A helical minibinder against a bacterial DUF86 domain-containing protein

The starting design was a 65-residue minibinder with two helices joined by a loop, lying against a helical face of a bacterial DUF86 domain-containing protein. All structures and outcomes described here came from computation, and none was measured experimentally.

Target: MPIDREVLVRKSSLIAEDLVRLRPLAELPADDYLSRVDAQLATERLLERMIGRMLDVNYHVAVELGGTAPRDFFESFLRMVELKALPPDFARQIAHAAGLRNRLAHEYNDIDPRLVHAAARRALVDIPAYLDHLHQFLETV

Starting design: SKEKEKKIKRFESMKTMVKNALSVVEALSSSSDVSEETKKEDKALIRFLKWLLKELDKFIKKVEQ

Here is the predicted structure of the unmutated complex.
Amino acid sequence: MPIDREVLVRKSSLIAEDLVRLRPLAELPADDYLSRVDAQLATERLLERMIGRMLDVNYHVAVELGGTAPRDFFESFLRMVELKALPPDFARQIAHAAGLRNRLAHEYNDIDPRLVHAAARRALVDIPAYLDHLHQFLETV
Amino acid sequence: SKEKEKKIKRFESMKTMVKNALSVVEALSSSSDVSEETKKEDKALIRFLKWLLKELDKFIKKVEQ
Repeated sequence: MPIDREVLVRKSSLIAEDLVRLRPLAELPADDYLSRVDAQLATERLLERMIGRMLDVNYHVAVELGGTAPRDFFESFLRMVELKALPPDFARQIAHAAGLRNRLAHEYNDIDPRLVHAAARRALVDIPAYLDHLHQFLETV
Repeated sequence: SKEKEKKIKRFESMKTMVKNALSVVEALSSSSDVSEETKKEDKALIRFLKWLLKELDKFIKKVEQ
């Protein structure tokens, strides 16, 4: 059965749009970022939203091709490896980075803005790679 | 056919947003300040955005059938 691409295209376009918005914030010098609460808040929101949409994509792919929903965030990335949508080392890397950020936000009142800024800079590398793997995978199924 | 028009308008709106994102990335990537590592990520993103536009065109054509 062909996978339903409309949902994936929609979620992926939203990830890409947030990445474009993220770039000037991630590229701020650290001193500027740390002095600007507006930049910190926007960056946090963009990262959270992009992570959530990656999870939505992972869940959709896993259900459509594997028949069952992943039980949690980390399993969603393992399922993408099983389906050959993501390489194992890359999936572990991005799942760990995204999972750590979510755990810190849940377990602490505030996240260190230096860590958020570093996560934003990493996202400028990891998210294009994720989208590229997704694109190549969708061409094979 | 009001349902078809509605769906096409939503896809066209998405295309506009993707085209705008593509324009921004192309402009930023052409700057002389961009590192070679950043140009590599930008090329991957440009490739992806162009693919999204092709998929959206396919969706519109399916609805028009």

The binder's first helix ran along the target from Glu6 to Arg23. Its second helix laid hydrophobic side chains across that stretch and another spanning Val125 to Glu139, flanked by salt bridges to the target's Arg5, Arg23 and Asp132. Each mutant was made from, and compared with, the best design so far, called the template.

The first edit, F48Y, changed a second-helix ring that rested on the target's Ser12, Leu131 and His135. The mutant scored far below the template, and no reliable binding pose emerged. The added hydroxyl may have lacked room or a hydrogen-bonding partner there.

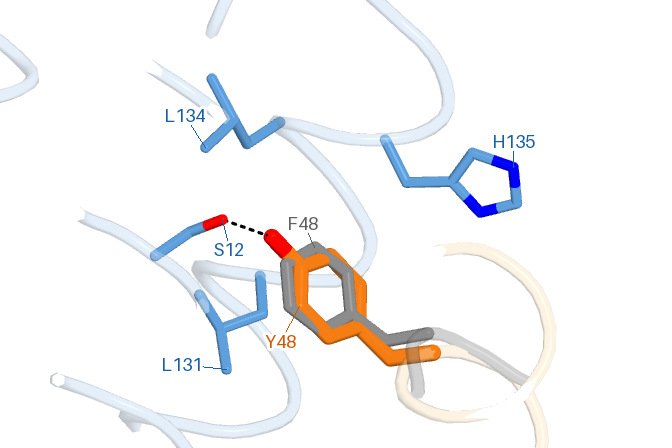
F48Y near the target's Ser12, Leu131 and His135, with the old side chain gray, the new one orange and target residues blue. The close-ups each come from a single predicted structure, whose polar contacts are dashed; a bond that most other predictions lack is treated as absent in the text.

Next door, R47A replaced the arginine that paired with the target's Asp132. Predicted affinity fell. Alanine only grazed the target's His135, and losing the salt bridge was the likely cost.

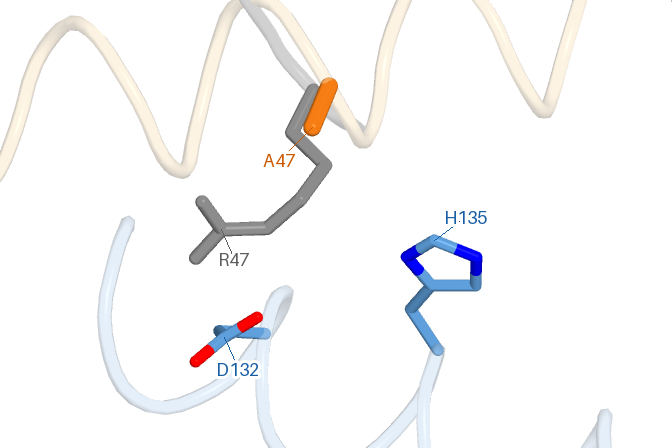
R47A with the target's Asp132 and His135.

L52M altered a leucine seated against the target's Val9 and Ser13. It was predicted to be severely damaging, leaving the binder without a convincing placement. The site may have needed leucine's compact, branched shape.

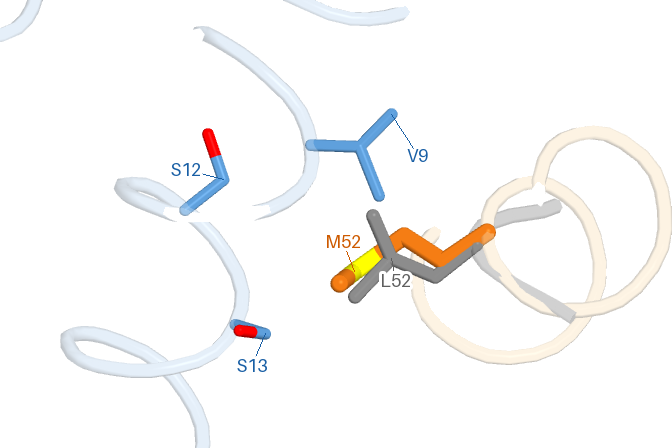
L52M beside the target's Val9, Ser12 and Ser13.

R47W put an indole in place of the binder's partner for Asp132. This mutant was a far poorer predicted binder and could not be docked with confidence. Bulk probably compounded the loss of charge, since alanine had cost less.

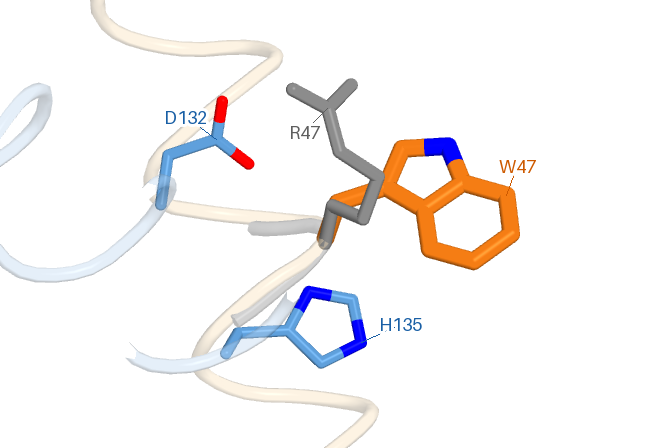
R47W near the target's Asp132 and His135.

Toward the end of the first helix, L28W enlarged a residue that touched the target's Arg23. Predicted affinity rose, and this mutant became the template. Tryptophan covered both Val20 and Arg23, plausibly because its broad ring could span a valine and the aliphatic stem of an arginine. The binder's Ala44 and Phe48 also gained contacts, with the target's Pro128 and Ala16 respectively.

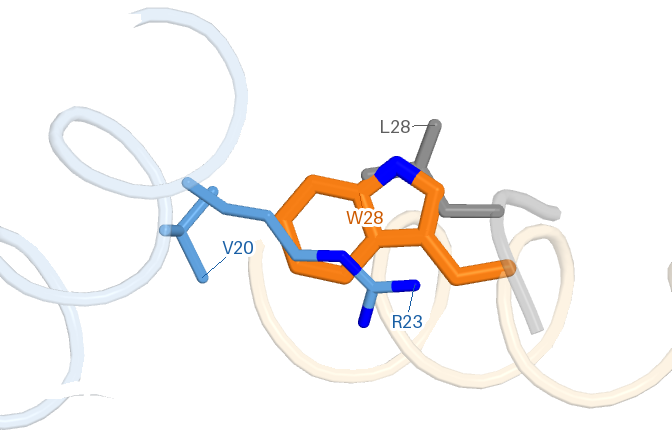
L28W with the target's Val20 and Arg23.

W28Y then tried a smaller aromatic over Val20 and Arg23. It scored below the template. Tyrosine kept Arg23 but lost Val20, suggesting that covering both mattered. A salt bridge from the binder's Arg10 to the target's Glu6 also disappeared.

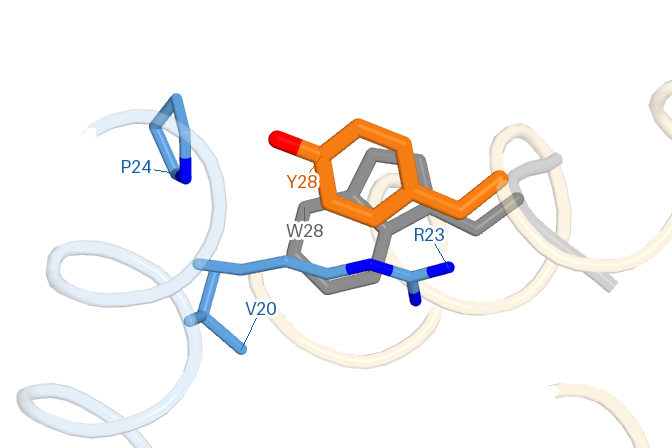
W28Y beside the target's Val20, Arg23 and Pro24.

R47V and L52P came together, replacing the binder's contacts with Asp132 and with Val9 and Ser13. The pair was expected to reduce affinity sharply, and gave no dependable pose. Proline probably disrupted the second helix, but valine also gave up the charge, so the blame could not be divided.

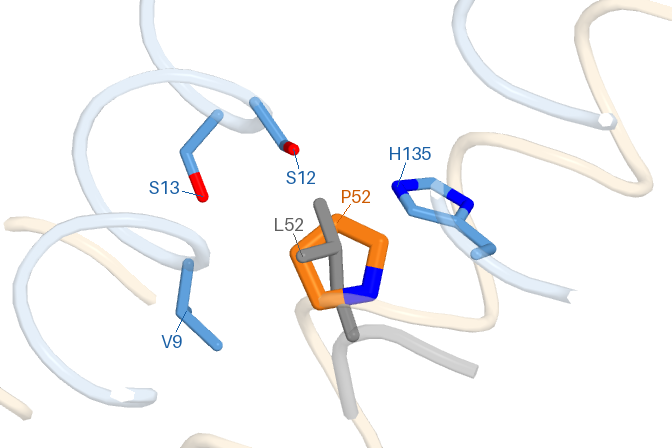
L52P with the target's Val9, Ser12, Ser13 and His135.

E41D shortened a glutamate lying against the target's Val125 and Pro128. It was predicted to be tolerated, without displacing the template. Aspartate kept both contacts, so the extra length seemed dispensable. The bridge from the binder's Arg10 to Glu6 was lost here too, apparently at little cost.

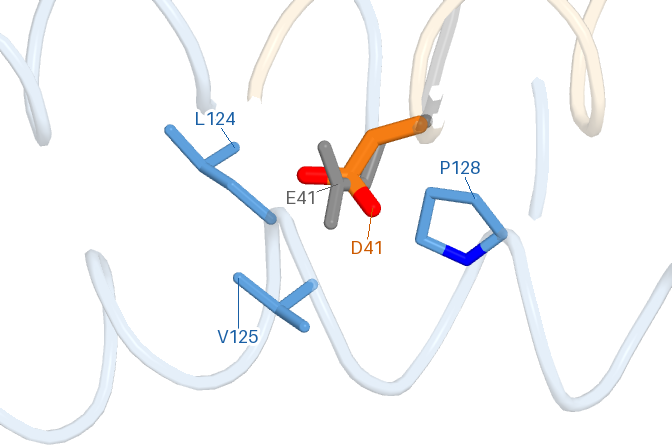
E41D near the target's Leu124, Val125 and Pro128.

In the loop, S32P replaced a serine that had no lasting contact with the target. Predicted affinity hardly moved, and the edit was not kept. Proline also stayed clear of the target, and the loop seemed to accommodate its rigidity.

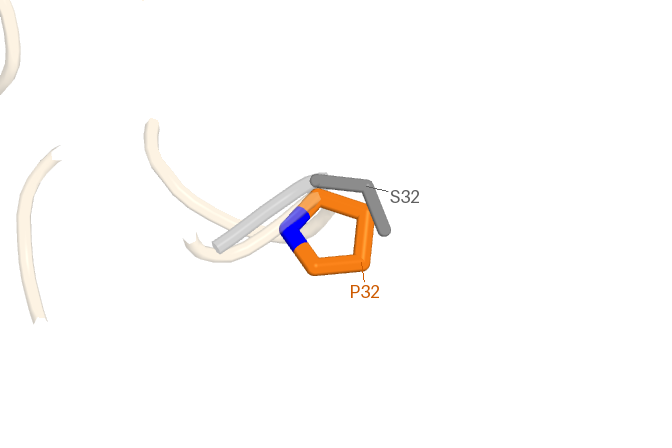
S32P, with no target residue close enough to be drawn.

The next mutant combined W28V, at the ring covering Val20 and Arg23, with E55D, at a glutamate that paired with the target's Arg5 and leaned on Val9. It was a poorer predicted binder. Valine held only Val20, while aspartate kept the salt bridge but lost Val9. The first helix's contacts also shifted, with the binder's Met14 moving from the target's Arg10 to Glu6. Either shortening could have contributed.

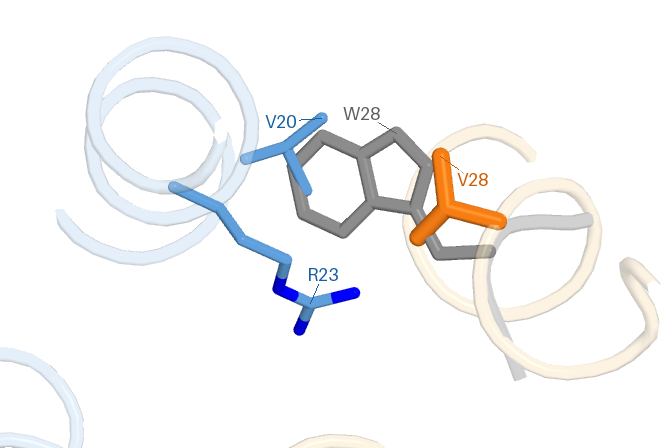
W28V by the target's Val20 and Arg23, with the old binder superimposed on the new pose.

R47E reversed the charge facing the target's Asp132. The edit was expected to reduce affinity. Glutamate found no stable contact, as might be expected of one acid facing another, and the binder's Ala44 came away from Pro128.

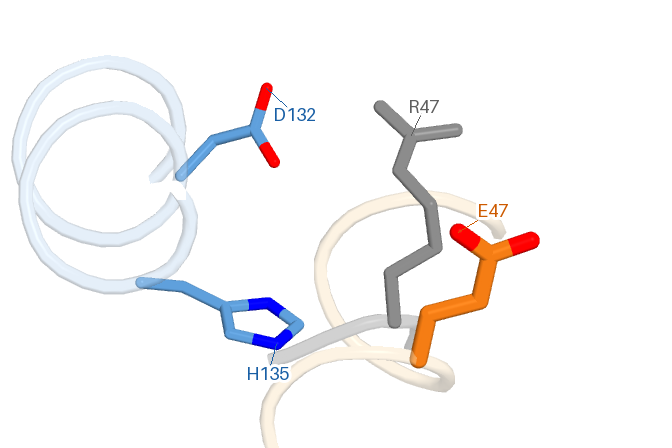
R47E with the target's Asp132 and His135.

A44N and R47N placed amides where alanine had touched the target's Pro128 and Asp132 and arginine had bridged to Asp132. Predicted affinity fell steeply. Neither asparagine engaged the target consistently, and the binder's Glu41 lost Pro128. Disturbing a close-fitting alanine may have added to the missing salt bridge, though A44N was never tried alone.

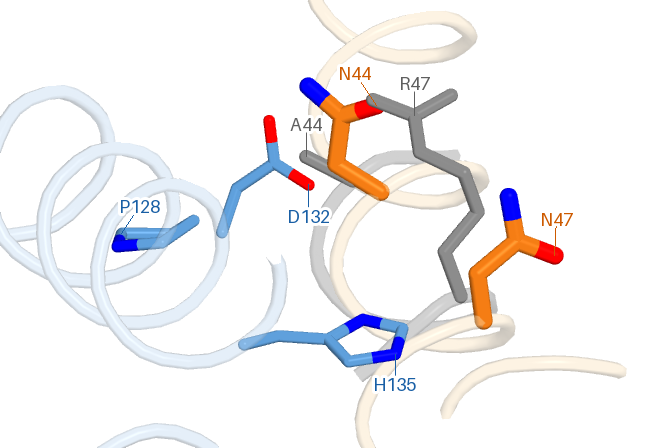
A44N and R47N near the target's Pro128, Asp132 and His135.

Back on the first helix, M17Y changed a methionine lying against the target's Glu17. The mutant scored level with the template, which stayed. Tyrosine merely brushed Glu17, and the binder's Val24 lost Val20, so these contacts appeared to contribute little.

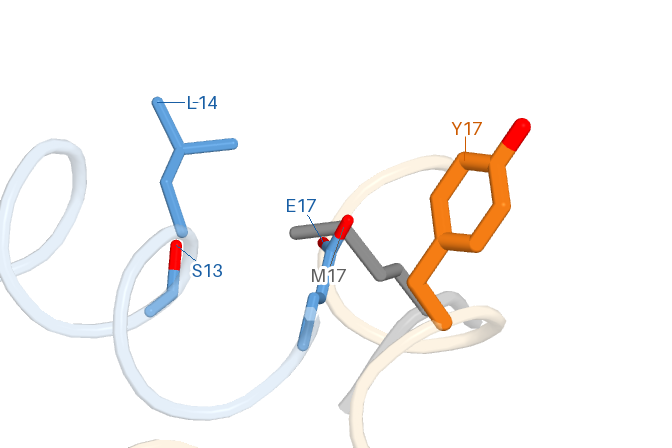
M17Y beside the target's Ser13, Leu14 and Glu17.

W51F trimmed a ring that touched the target's Val9, His135, Leu138 and Glu139 and donated a hydrogen bond to Glu139. It was predicted to be tolerated, and the template kept its tryptophan. Phenylalanine retained only His135 and Leu138, suggesting that aromatic packing there counted for more than the hydrogen bond.

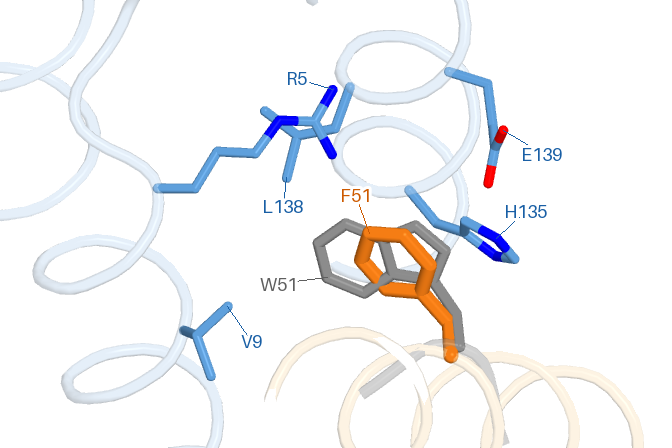
W51F among the target's Arg5, Val9, His135, Leu138 and Glu139.

M14G removed a side chain resting on the target's Val9 and Arg10, while L52F enlarged the one against Val9 and Ser13. The mutant scored far below the template, with no trustworthy pose. Glycine could have loosened the first helix and phenylalanine could have crowded the interface, but their effects were not separated.

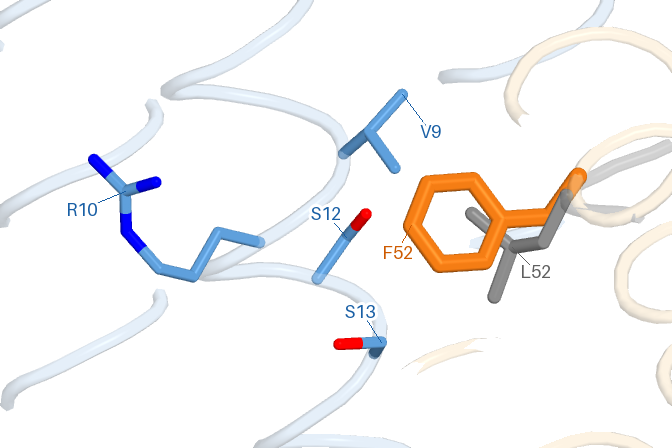
L52F near the target's Val9, Arg10, Ser12 and Ser13, with the mutant superimposed on the earlier design's pose.

A helical turn further on, L56W replaced a leucine that touched only the target's Val9. The edit was expected to enhance affinity and joined L28W in the template. The indole lay against the target's Val9 and Arg10 and hydrogen-bonded to Ser13, so broader packing and a donor that leucine lacked probably both helped. The binder's Met14 meanwhile traded Val9 for the target's Leu14.

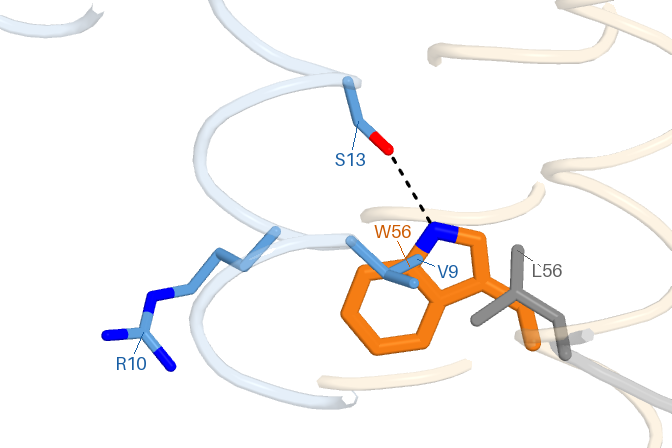
L56W with the target's Val9, Arg10 and Ser13.

F11L exchanged the first-helix ring that rested on the target's Glu6. Predicted affinity was essentially unchanged, so the template stood. Leucine scarcely reached Glu6, implying that this contact carried little weight.

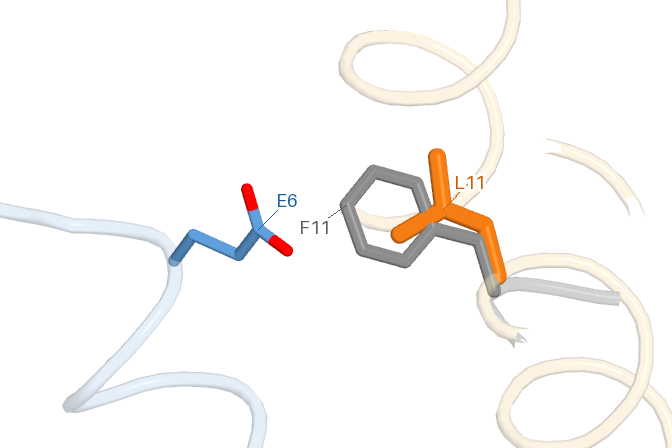
F11L beside the target's Glu6.

L45F and F48V were made together, at a leucine touching the target's Leu19 and a phenylalanine touching Ser12, Ala16, Leu131 and His135. The combination was predicted to be advantageous and became the template. The binder's Phe45 spread across Ala16, Leu19, Val20 and Pro128, while its Val48 settled against Leu131 and Asp132. The smaller residue may have made room for the new ring, though neither edit was tested alone. The gain came despite the binder's Trp51 losing its hydrogen bond to Glu139.

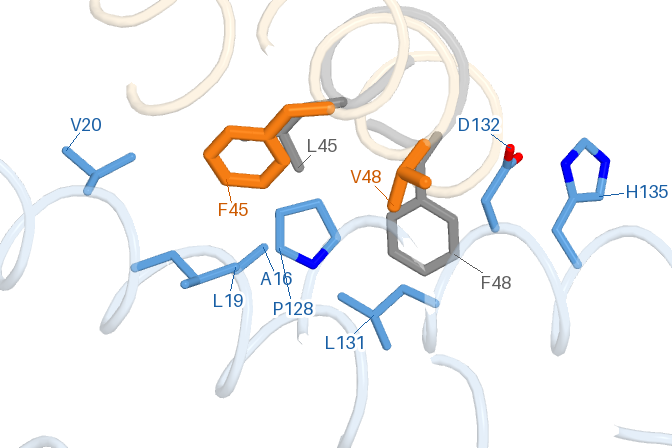
L45F and F48V among the target's Ala16, Leu19, Val20, Pro128, Leu131, Asp132 and His135.

That mutant was the best overall. Carrying L28W, L45F, F48V and L56W, it scored far above the starting design, and its interface was predicted with confidence.

Final design: SKEKEKKIKRFESMKTMVKNALSVVEAWSSSSDVSEETKKEDKAFIRVLKWLLKEWDKFIKKVEQ

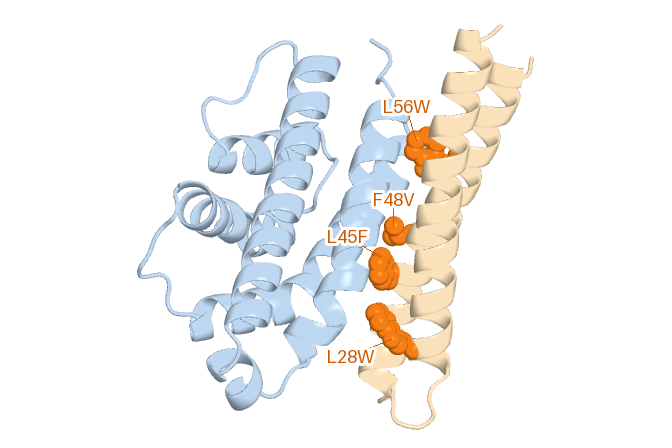
The final complex, with the target pale blue, the binder pale orange and side chains that differ from the start as orange spheres.

For this target, the predictions favored broad aromatic side chains at particular places. Tryptophan suited binder position 28, over the target's Val20 and Arg23, and position 56, where it packed against Val9 and Arg10 and bonded to Ser13. Between them, the favored arrangement was phenylalanine at 45, reaching from Ala16 to Pro128, paired with valine at 48 against Leu131. Leucine at 52 and arginine at 47, opposite Asp132, were worth keeping, since every mutant that changed either was a poorer predicted binder. The binder's Asp42 and Glu55 still bridged to the target's Arg23 and Arg5, although the value of those bridges was never isolated.

Either aromatic tried at binder position 51 served against His135 and Leu138, and positions 11, 17, 32 and 41 each accepted the one substitution tested. The predictions argued against tyrosine at 48, smaller residues at 28, neutral or acidic residues at 47, and even a change as mild as methionine at 52.